Q: The target is a STAS domain-containing protein from an Anaerolineae bacterium.

Target sequence: MPINIERLEPGIFRAECIGQLTIEDILARMREITALAEKSGDANWVLLADLTQSNKIPFDMKTLTNSANAAKSAAGYIFVNAPYVGQVIGNMLDKLSAKKFSFADSMEDGLAQAHGILAEFVSTNQ

Starting minibinder: MLKIDSEMVEKKNFRAILASQIYLSYLKGDKKLKVKITLKPEQKEVLKKELKHIIKEFKEYGNKDAKIVVKRAKLILKKLN

Here is the predicted structure of the unmutated complex.
């Protein structure tokens, strides 16, 4: 599987992204996370997109923006070890979507950021 | 208007920020790309190099979004030469 989903903690998911990613795979995995969050009772969640092993990321800004916004329970997204194009996409999504997109240089840093994002999202959306 | 100054050029992720701003300015209605460059000569050389990298990278995609980035990066590069 080019994108493997794992629930790390209540409200925190990891997507291990391997090789050349496609829009179809990204959309399918967003549906999988949404379903897992519902099943697990996670009212809000953060996704850690682990791009360490990614090779190519599709540059389709309309589709990616719509997908990010469609995940209503998502509090935010963190791109871990993003390659250059992933940084461009993440920067654009942070400005174009209703969701927070940020970057981390390690899963440890990403996890710490995820905890902060969840806390801020709950505080802002009360 | 896209403003390119020393603070922007000195950021670790300058190339990604630059490419993002080139695209975002288009979506925000600056279709003709108004650019203000306030840089020292050596920083202008850094900007030229980063624009060439952006053009090379985004040419590979060839889709509508990438073509906007490439076209606008070329316009800025032309203004510097």
């Amino acid at each position: 599987m080019p994108i493997n989903i794992e629930r790390l903690e209540p409200g925190i998911f990891r997507a291990e992204c391997i090789g050349q990613l496609t829009i179809e795979d990204i959309l399918a995995r967003m549906r999988e996370i949404t379903a897992l969050a519902e099943k697990s009772g996670d009212a809000n969640w953060v996704l850690l997109a682990d791009l360490t092993q990614s090779n190519k990321i599709p540059f389709d800004m309309k589709t990616l923006t719509n997908s990010a916004n469609a995940a209503k329970s998502a509090a935010g997204y963190i791109f871990v070890n993003a390659p250059y194009v992933g940084q461009v996409i993440g920067n654009m999504l942070d400005k174009l979507s209703a969701k927070k997109f940020s970057f981390a240089d390690s899963m440890e840093d990403g996890l710490a950021q995820a905890h902060g994002i969840l806390a801020e999202f709950v505080s802002t959306n009360q | 208007m896209l403003k390119i100054d020393s603070e922007m050029v000195e950021k670790k992720n300058f190339r990604a920020i630059l490419a993002s701003q080139i695209y975002l300015s288009y979506l925000k209605g600056d279709k003709k790309l108004k650019v203000k460059i306030t840089l020292k000569p050596e920083q202008k050389e850094v900007l030229k190099k980063e624009l060439k990298h952006i053009i090379k990278e985004f040419k590979e995609y060839g889709n509508k979004d990438a073509k906007i980035v490439v076209k606008r990066a070329k316009l800025i590069l032309k203004k510097l030469n």

A: All structures and effects of swaps here are computed predictions, not measurements.

Q: The first step is Y61Q. Binder Y61, in helix 3, lies against target K56, I57, P58 and F59 and hydrogen-bonds to the I57 backbone. Would this variant bind weaker than the start, or stronger?

A: Stronger, the prediction says, so it becomes the baseline. Glutamine leaves K56 but keeps the I57 bond and adds one to the F59 backbone. Elsewhere, binder S20 gains a bond to target N91. The extra polar pairing may be what helps in this setting.

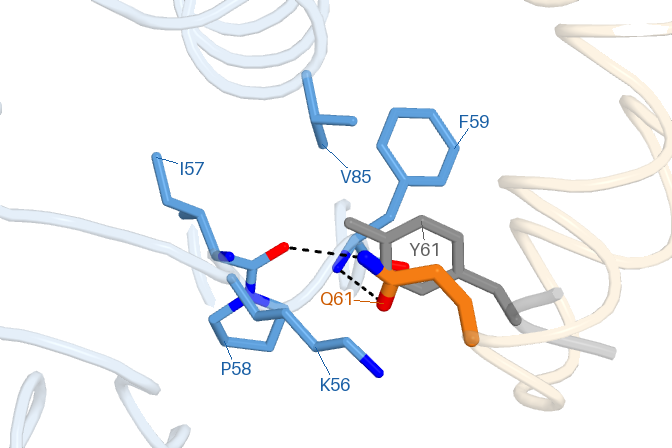
Y61Q beside target K56, I57, P58, F59 and V85, with the old side chain gray, the new one orange and target residues blue. Here and below, any dashes link polar atoms that lie close in one sampled model; the discussion ignores those that don't recur across predictions.

Q: Binder V69, in helix 4, touches target F59. Tell me whether V69I affects binding.

A: It seems to: predicted binding weakens, and valine stays. Isoleucine meets the same ring, so its extra carbon finds no new partner. The contacts don't explain the decline.

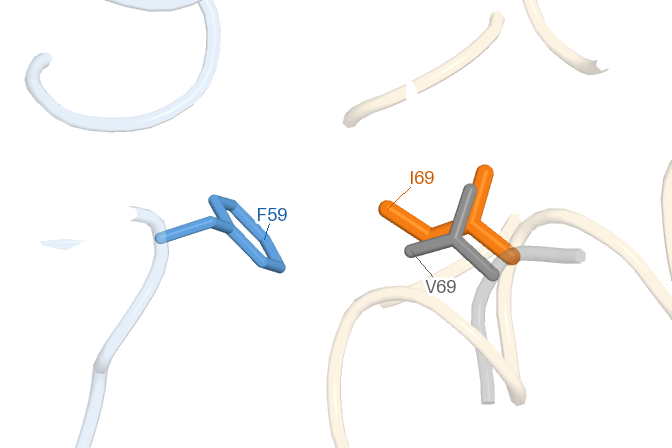
V69I next to target F59.

Q: Binder D65, also in helix 4, touches target F59 and hydrogen-bonds to the M61 backbone, close to the like charge of D60. Is D65M going to bind worse?

A: Yes, far worse by prediction, so it is dropped. Methionine keeps F59 but loses the bond, and binder Y23 parts from target F59 and M61. That bond is probably worth more than relief from charge repulsion.

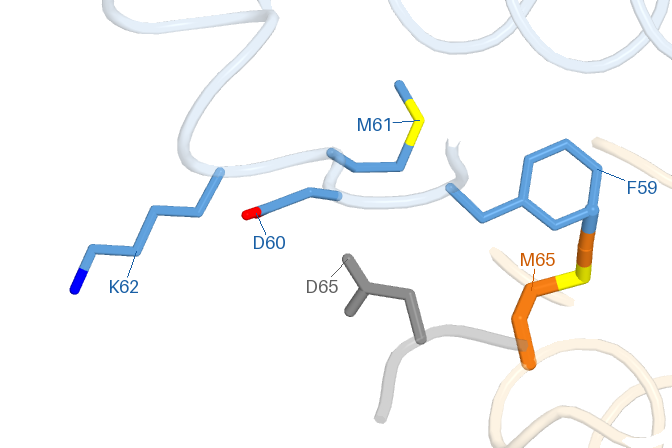
D65M with target F59, D60, M61 and K62.

Q: Binder I54, in helix 3, only grazes target Y84. Would I54A bind weaker than the baseline, or stronger?

A: Stronger, as modelled, and the swap joins Y61Q in the baseline. Alanine also just grazes Y84, but binder H53 now reaches that ring, S20 bonds to the target's V88 backbone, and binder L24 meets target L96. A smaller side chain may let its neighbours settle closer.

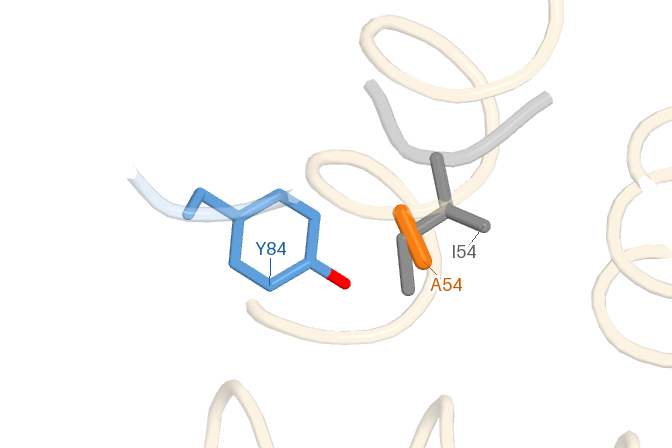
I54A near target Y84.

Q: Staying at that spot on the fringe of target Y84, tell me whether A54L affects binding.

A: It seems to: predicted binding weakens sharply, so alanine stays. Leucine hardly touches Y84, although the backbone of binder R15 gains a bond to it. The contacts don't account for the loss, but alanine beating both isoleucine and leucine suggests that bulk is unwelcome.

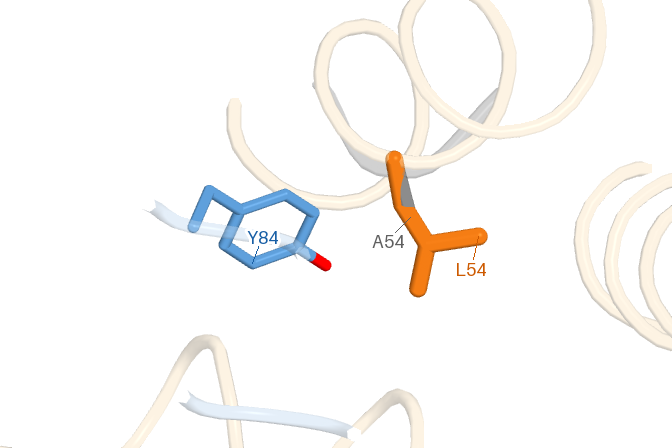
A54L near target Y84.

Q: Binder A66, in helix 4, brushes target F59. Is A66M going to bind worse?

A: Yes, worse in the prediction, and the baseline holds. Methionine rests on target F59 and V85, but binder Q61 and N63 lose their bonds to the target backbone at I57 and F59. The longer side chain may wedge that loop away.

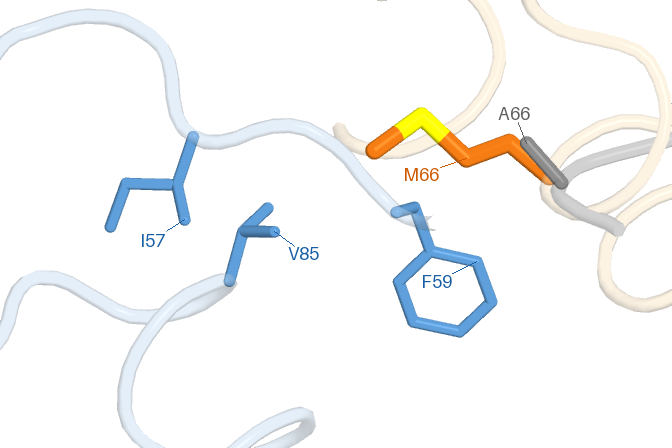
A66M with target I57, F59 and V85.

Q: Binder F58, in helix 3, sits among target F59, Y84 and V88. Would F58W bind weaker or stronger?

A: Much weaker is the prediction, so phenylalanine stays. Tryptophan adds contact with target V85 and a hydrogen bond to Y84, while binder Q61 loses its bond to target F59. The larger ring perhaps fits only by disturbing the loop next door.

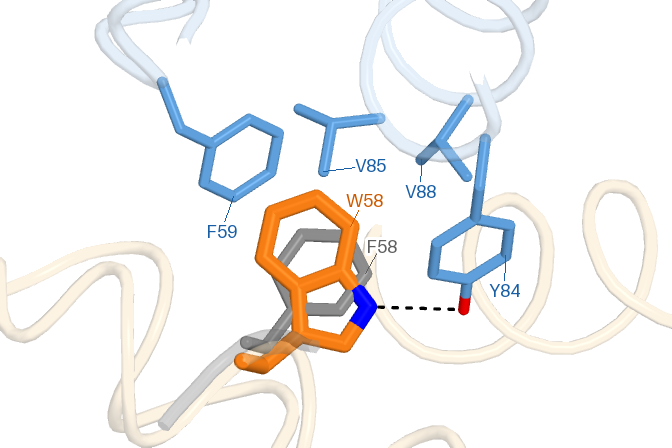
F58W among target F59, Y84, V85 and V88.

Q: The next step pairs L24F with D65M. Binder L24, in helix 2, touches target M92, K95 and L96, while binder D65 touches target F59 and bonds to the M61 backbone. Tell me whether the pair affects binding.

A: It seems to: modelled binding weakens, and neither swap is kept. Phenylalanine has the same partners as leucine. Methionine spreads over target F59 through K62 but forfeits the backbone bond, a plausible cause, though neither swap is tested alone on this baseline.

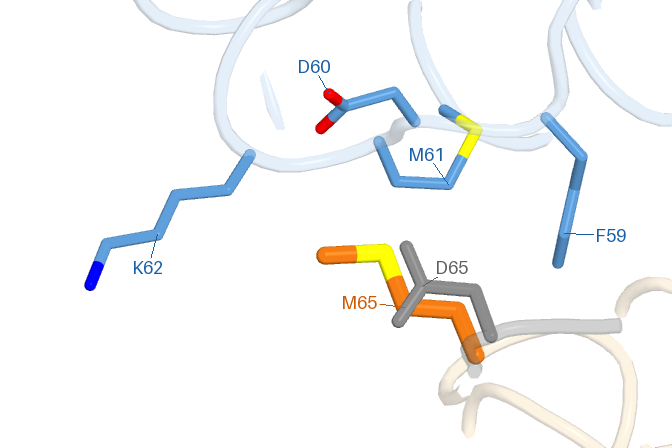
D65M, one of the paired swaps, with target F59, D60, M61 and K62.

Q: Binder R15, in helix 2, leans on target Y84. Is R15L going to bind worse?

A: Yes, it is predicted to bind far worse, so arginine stays. Leucine still touches Y84, leaving the cause unclear. Arginine's long reach and flat, charged tip may suit an aromatic ring better.

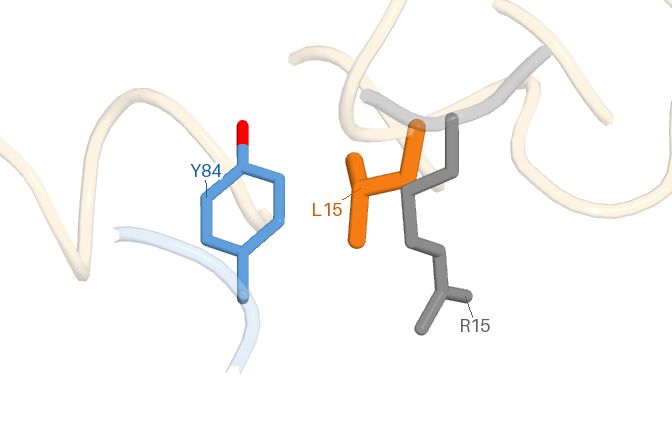
R15L beside target Y84.

Q: Back to binder F58, between target F59, Y84 and V88. Would F58K bind weaker or stronger?

A: Much weaker, as computed, and it is discarded. The binder can't be placed reliably, so there are no new contacts to describe. Trading a ring for a charge in this hydrophobic cluster is probably costly.

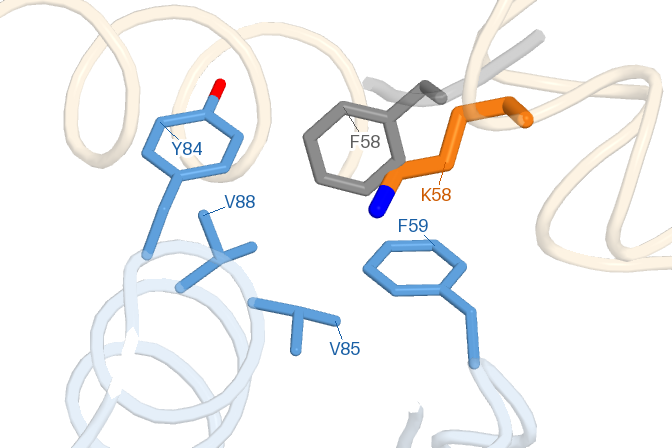
F58K with target F59, Y84, V85 and V88.

Q: Binder E60, in helix 3, scarcely reaches target K56. Tell me whether E60D affects binding.

A: It doesn't appear to: predicted binding is about equal, and the baseline stands. The new residue's backbone bonds to K56, while binder L24 loses target L96. This peripheral position seems to accept either acid.

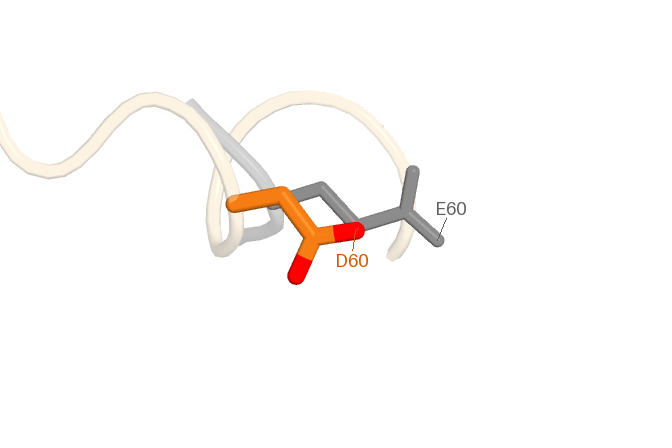
E60D, with no target residue near enough to be drawn.

Q: Binder A16, in helix 2, touches target Q87. Is A16F going to bind worse?

A: Yes, worse by prediction, so alanine stays. The ring covers target Q87, V88 and N91, and the backbone of binder E60 bonds to target K56. Those gains don't explain a loss, but the ring may crowd closely set helices.

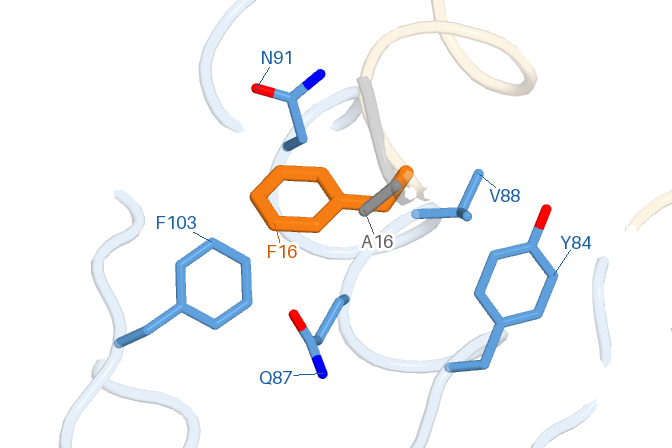
A16F with target Y84, Q87, V88, N91 and F103.

Q: Binder A66 still only brushes target F59. Would A66L bind weaker or stronger?

A: Much weaker, the prediction says, and it is dropped. Leucine presses on target F59, but binder F58 loses that ring and Q61 loses its bonds to the target backbone. As with methionine, bulk here seems to displace more useful contacts.

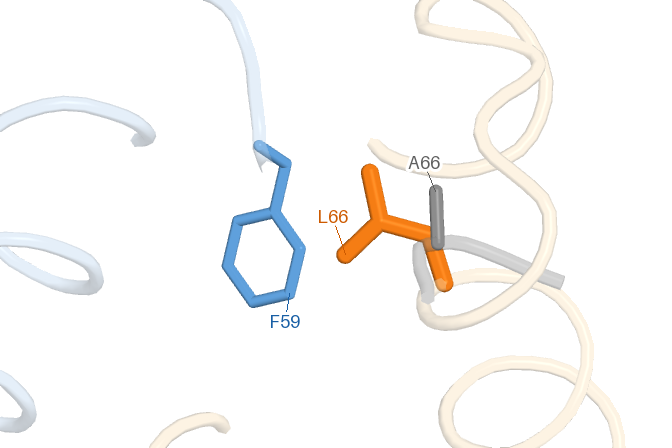
A66L next to target F59.

Q: Binder D65 retains its contact with target F59 and its bond to the M61 backbone. Tell me whether D65V affects binding.

A: It seems to: predicted binding weakens, so aspartate stays. Valine touches F59, as binder N63 now does, but its side chain cannot hydrogen-bond. Binder Q61 loses its backbone bonds too, suggesting that aspartate helps align the whole target loop.

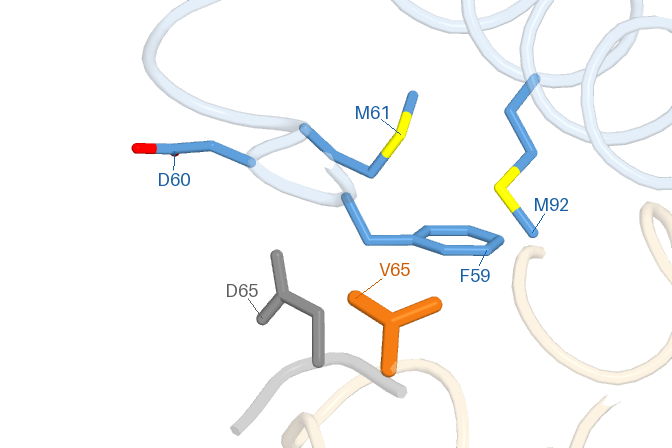
D65V with target F59, D60, M61 and M92.

Q: Now R15Y comes with Y23N, both in helix 2. Binder R15 touches target Y84, and binder Y23 touches target F59, M61 and M92. Is this variant going to bind worse?

A: Yes, far worse as modelled, and both swaps are dropped. The new tyrosine keeps Y84. Asparagine keeps F59 and M92 but loses M61, which binder D65 now rests against. Either the lost arginine or the reduced hydrophobic cover could be responsible.

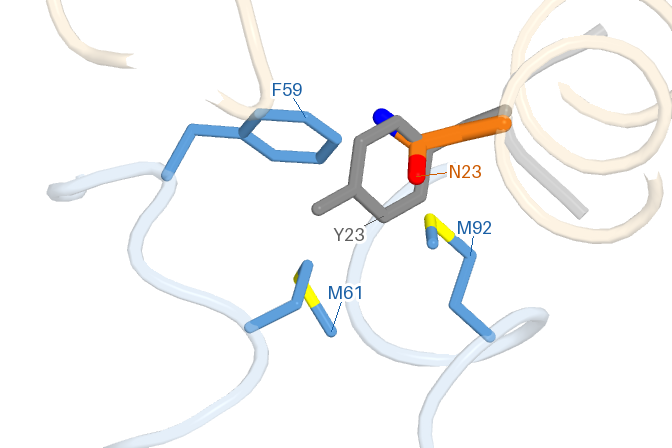
Y23N with target F59, M61 and M92.

Q: Returning to binder A16, against target Q87, would A16H bind weaker or stronger?

A: Much weaker in the prediction, so the baseline holds. Histidine touches target Y84 and Q87 and even hydrogen-bonds to Q87, so the contacts offer no clear cause. Taken with phenylalanine, it suggests too little room for a ring.

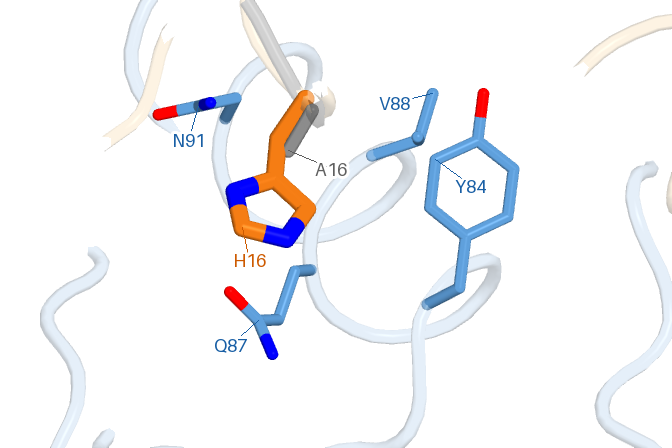
A16H with target Y84, Q87, V88 and N91.

Q: This step combines L27K and D65W. Binder L27, in helix 2, touches target L96, and binder D65 holds target F59 and the M61 backbone. Tell me whether the pair affects binding.

A: It seems to: computed binding weakens greatly, and neither is kept. Lysine hardly reaches L96, while tryptophan lies on target F59 and D60 without the M61 bond. Both the faded hydrophobic contact and the missing bond may contribute.

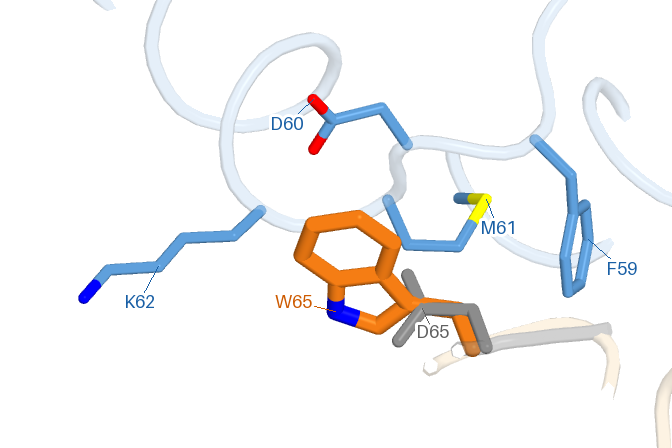
D65W with target F59, D60, M61 and K62.

Q: Next come Q61Y and V69I together. Binder Q61 bonds to the target backbone at I57 and F59, and both it and binder V69 touch target F59. Is this variant going to bind worse?

A: No, it is predicted to bind better, and it becomes the baseline. Tyrosine keeps the I57 bond, gives up the F59 bond and lies against target K56, F59 and V85. Isoleucine stays on F59. Binder F58 also gains target V85, and binder D65 settles against target M61.

Both incoming residues fared worse earlier, when tested separately and before I54A. Their value apparently depends on each other or on that alanine, so neither gets sole credit.

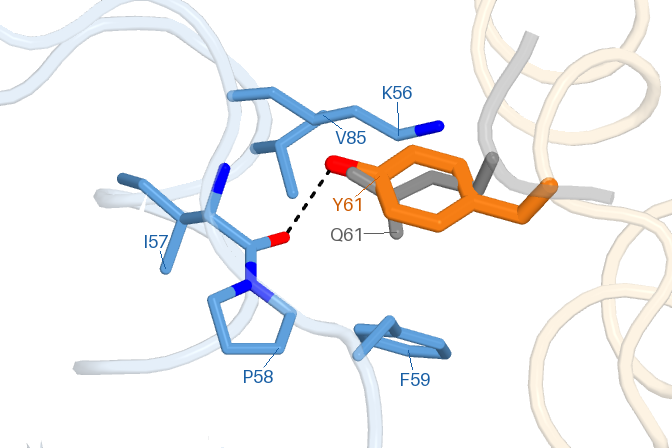
Q61Y with target K56, I57, P58, F59 and V85.

Q: Take A19S with Y61F. Binder A19, in helix 2, touches target V88, and binder Y61 touches target K56, F59 and V85 and bonds to the I57 backbone. Would this variant bind weaker or stronger?

A: Weaker, by prediction, so both are dropped. Serine keeps V88 and bonds to target Y84. Phenylalanine keeps F59 and V85 but loses K56 and the I57 bond. The missing hydroxyl is a likely cause, though serine may share the blame.

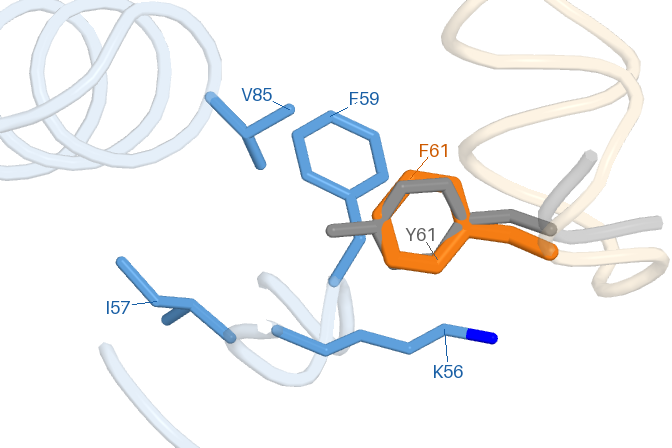
Y61F with target K56, I57, F59 and V85.

Q: Which design comes out best overall?

A: The one carrying I54A and V69I, with tyrosine restored at position 61. It is predicted to bind far better than the start, with a confidently modelled interface.

Final sequence: MLKIDSEMVEKKNFRAILASQIYLSYLKGDKKLKVKITLKPEQKEVLKKELKHAIKEFKEYGNKDAKIIVKRAKLILKKLN

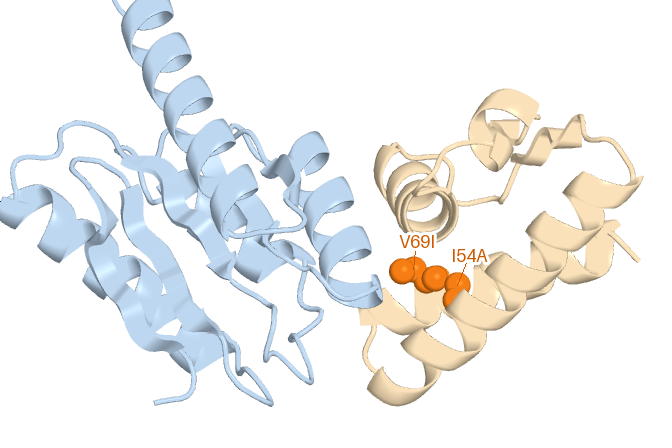
The final complex, with the target pale blue, the binder pale orange and the side chains changed by I54A and V69I as orange spheres.

Q: What does this target want from a binder?

A: The predictions favor hydrophobic cover over target F59 and the helical surface from Y84 to L96. Binder F58 bridges the two and does much better than tryptophan or lysine. Binder Y23 covers target M61 and M92, binder L24 and L27 meet target L96, and arginine at binder position 15 beats leucine against target Y84.

They also favor hydrogen bonds to the target backbone at I57, F59 and M61, supplied by binder Y61, N63 and D65. Aspartate is preferred despite the nearby like charge. Position 61 does well with a hydrogen-bonding side chain, though the choice of tyrosine or glutamine depends on its surroundings, as does valine or isoleucine at 69.

Finally, they favor alanine at binder positions 16, 54 and 66. Avoid bulk there, a lysine in the central hydrophobic cluster, and hydrophobic replacements for D65. Larger side chains often touch more of this target while lowering predicted binding.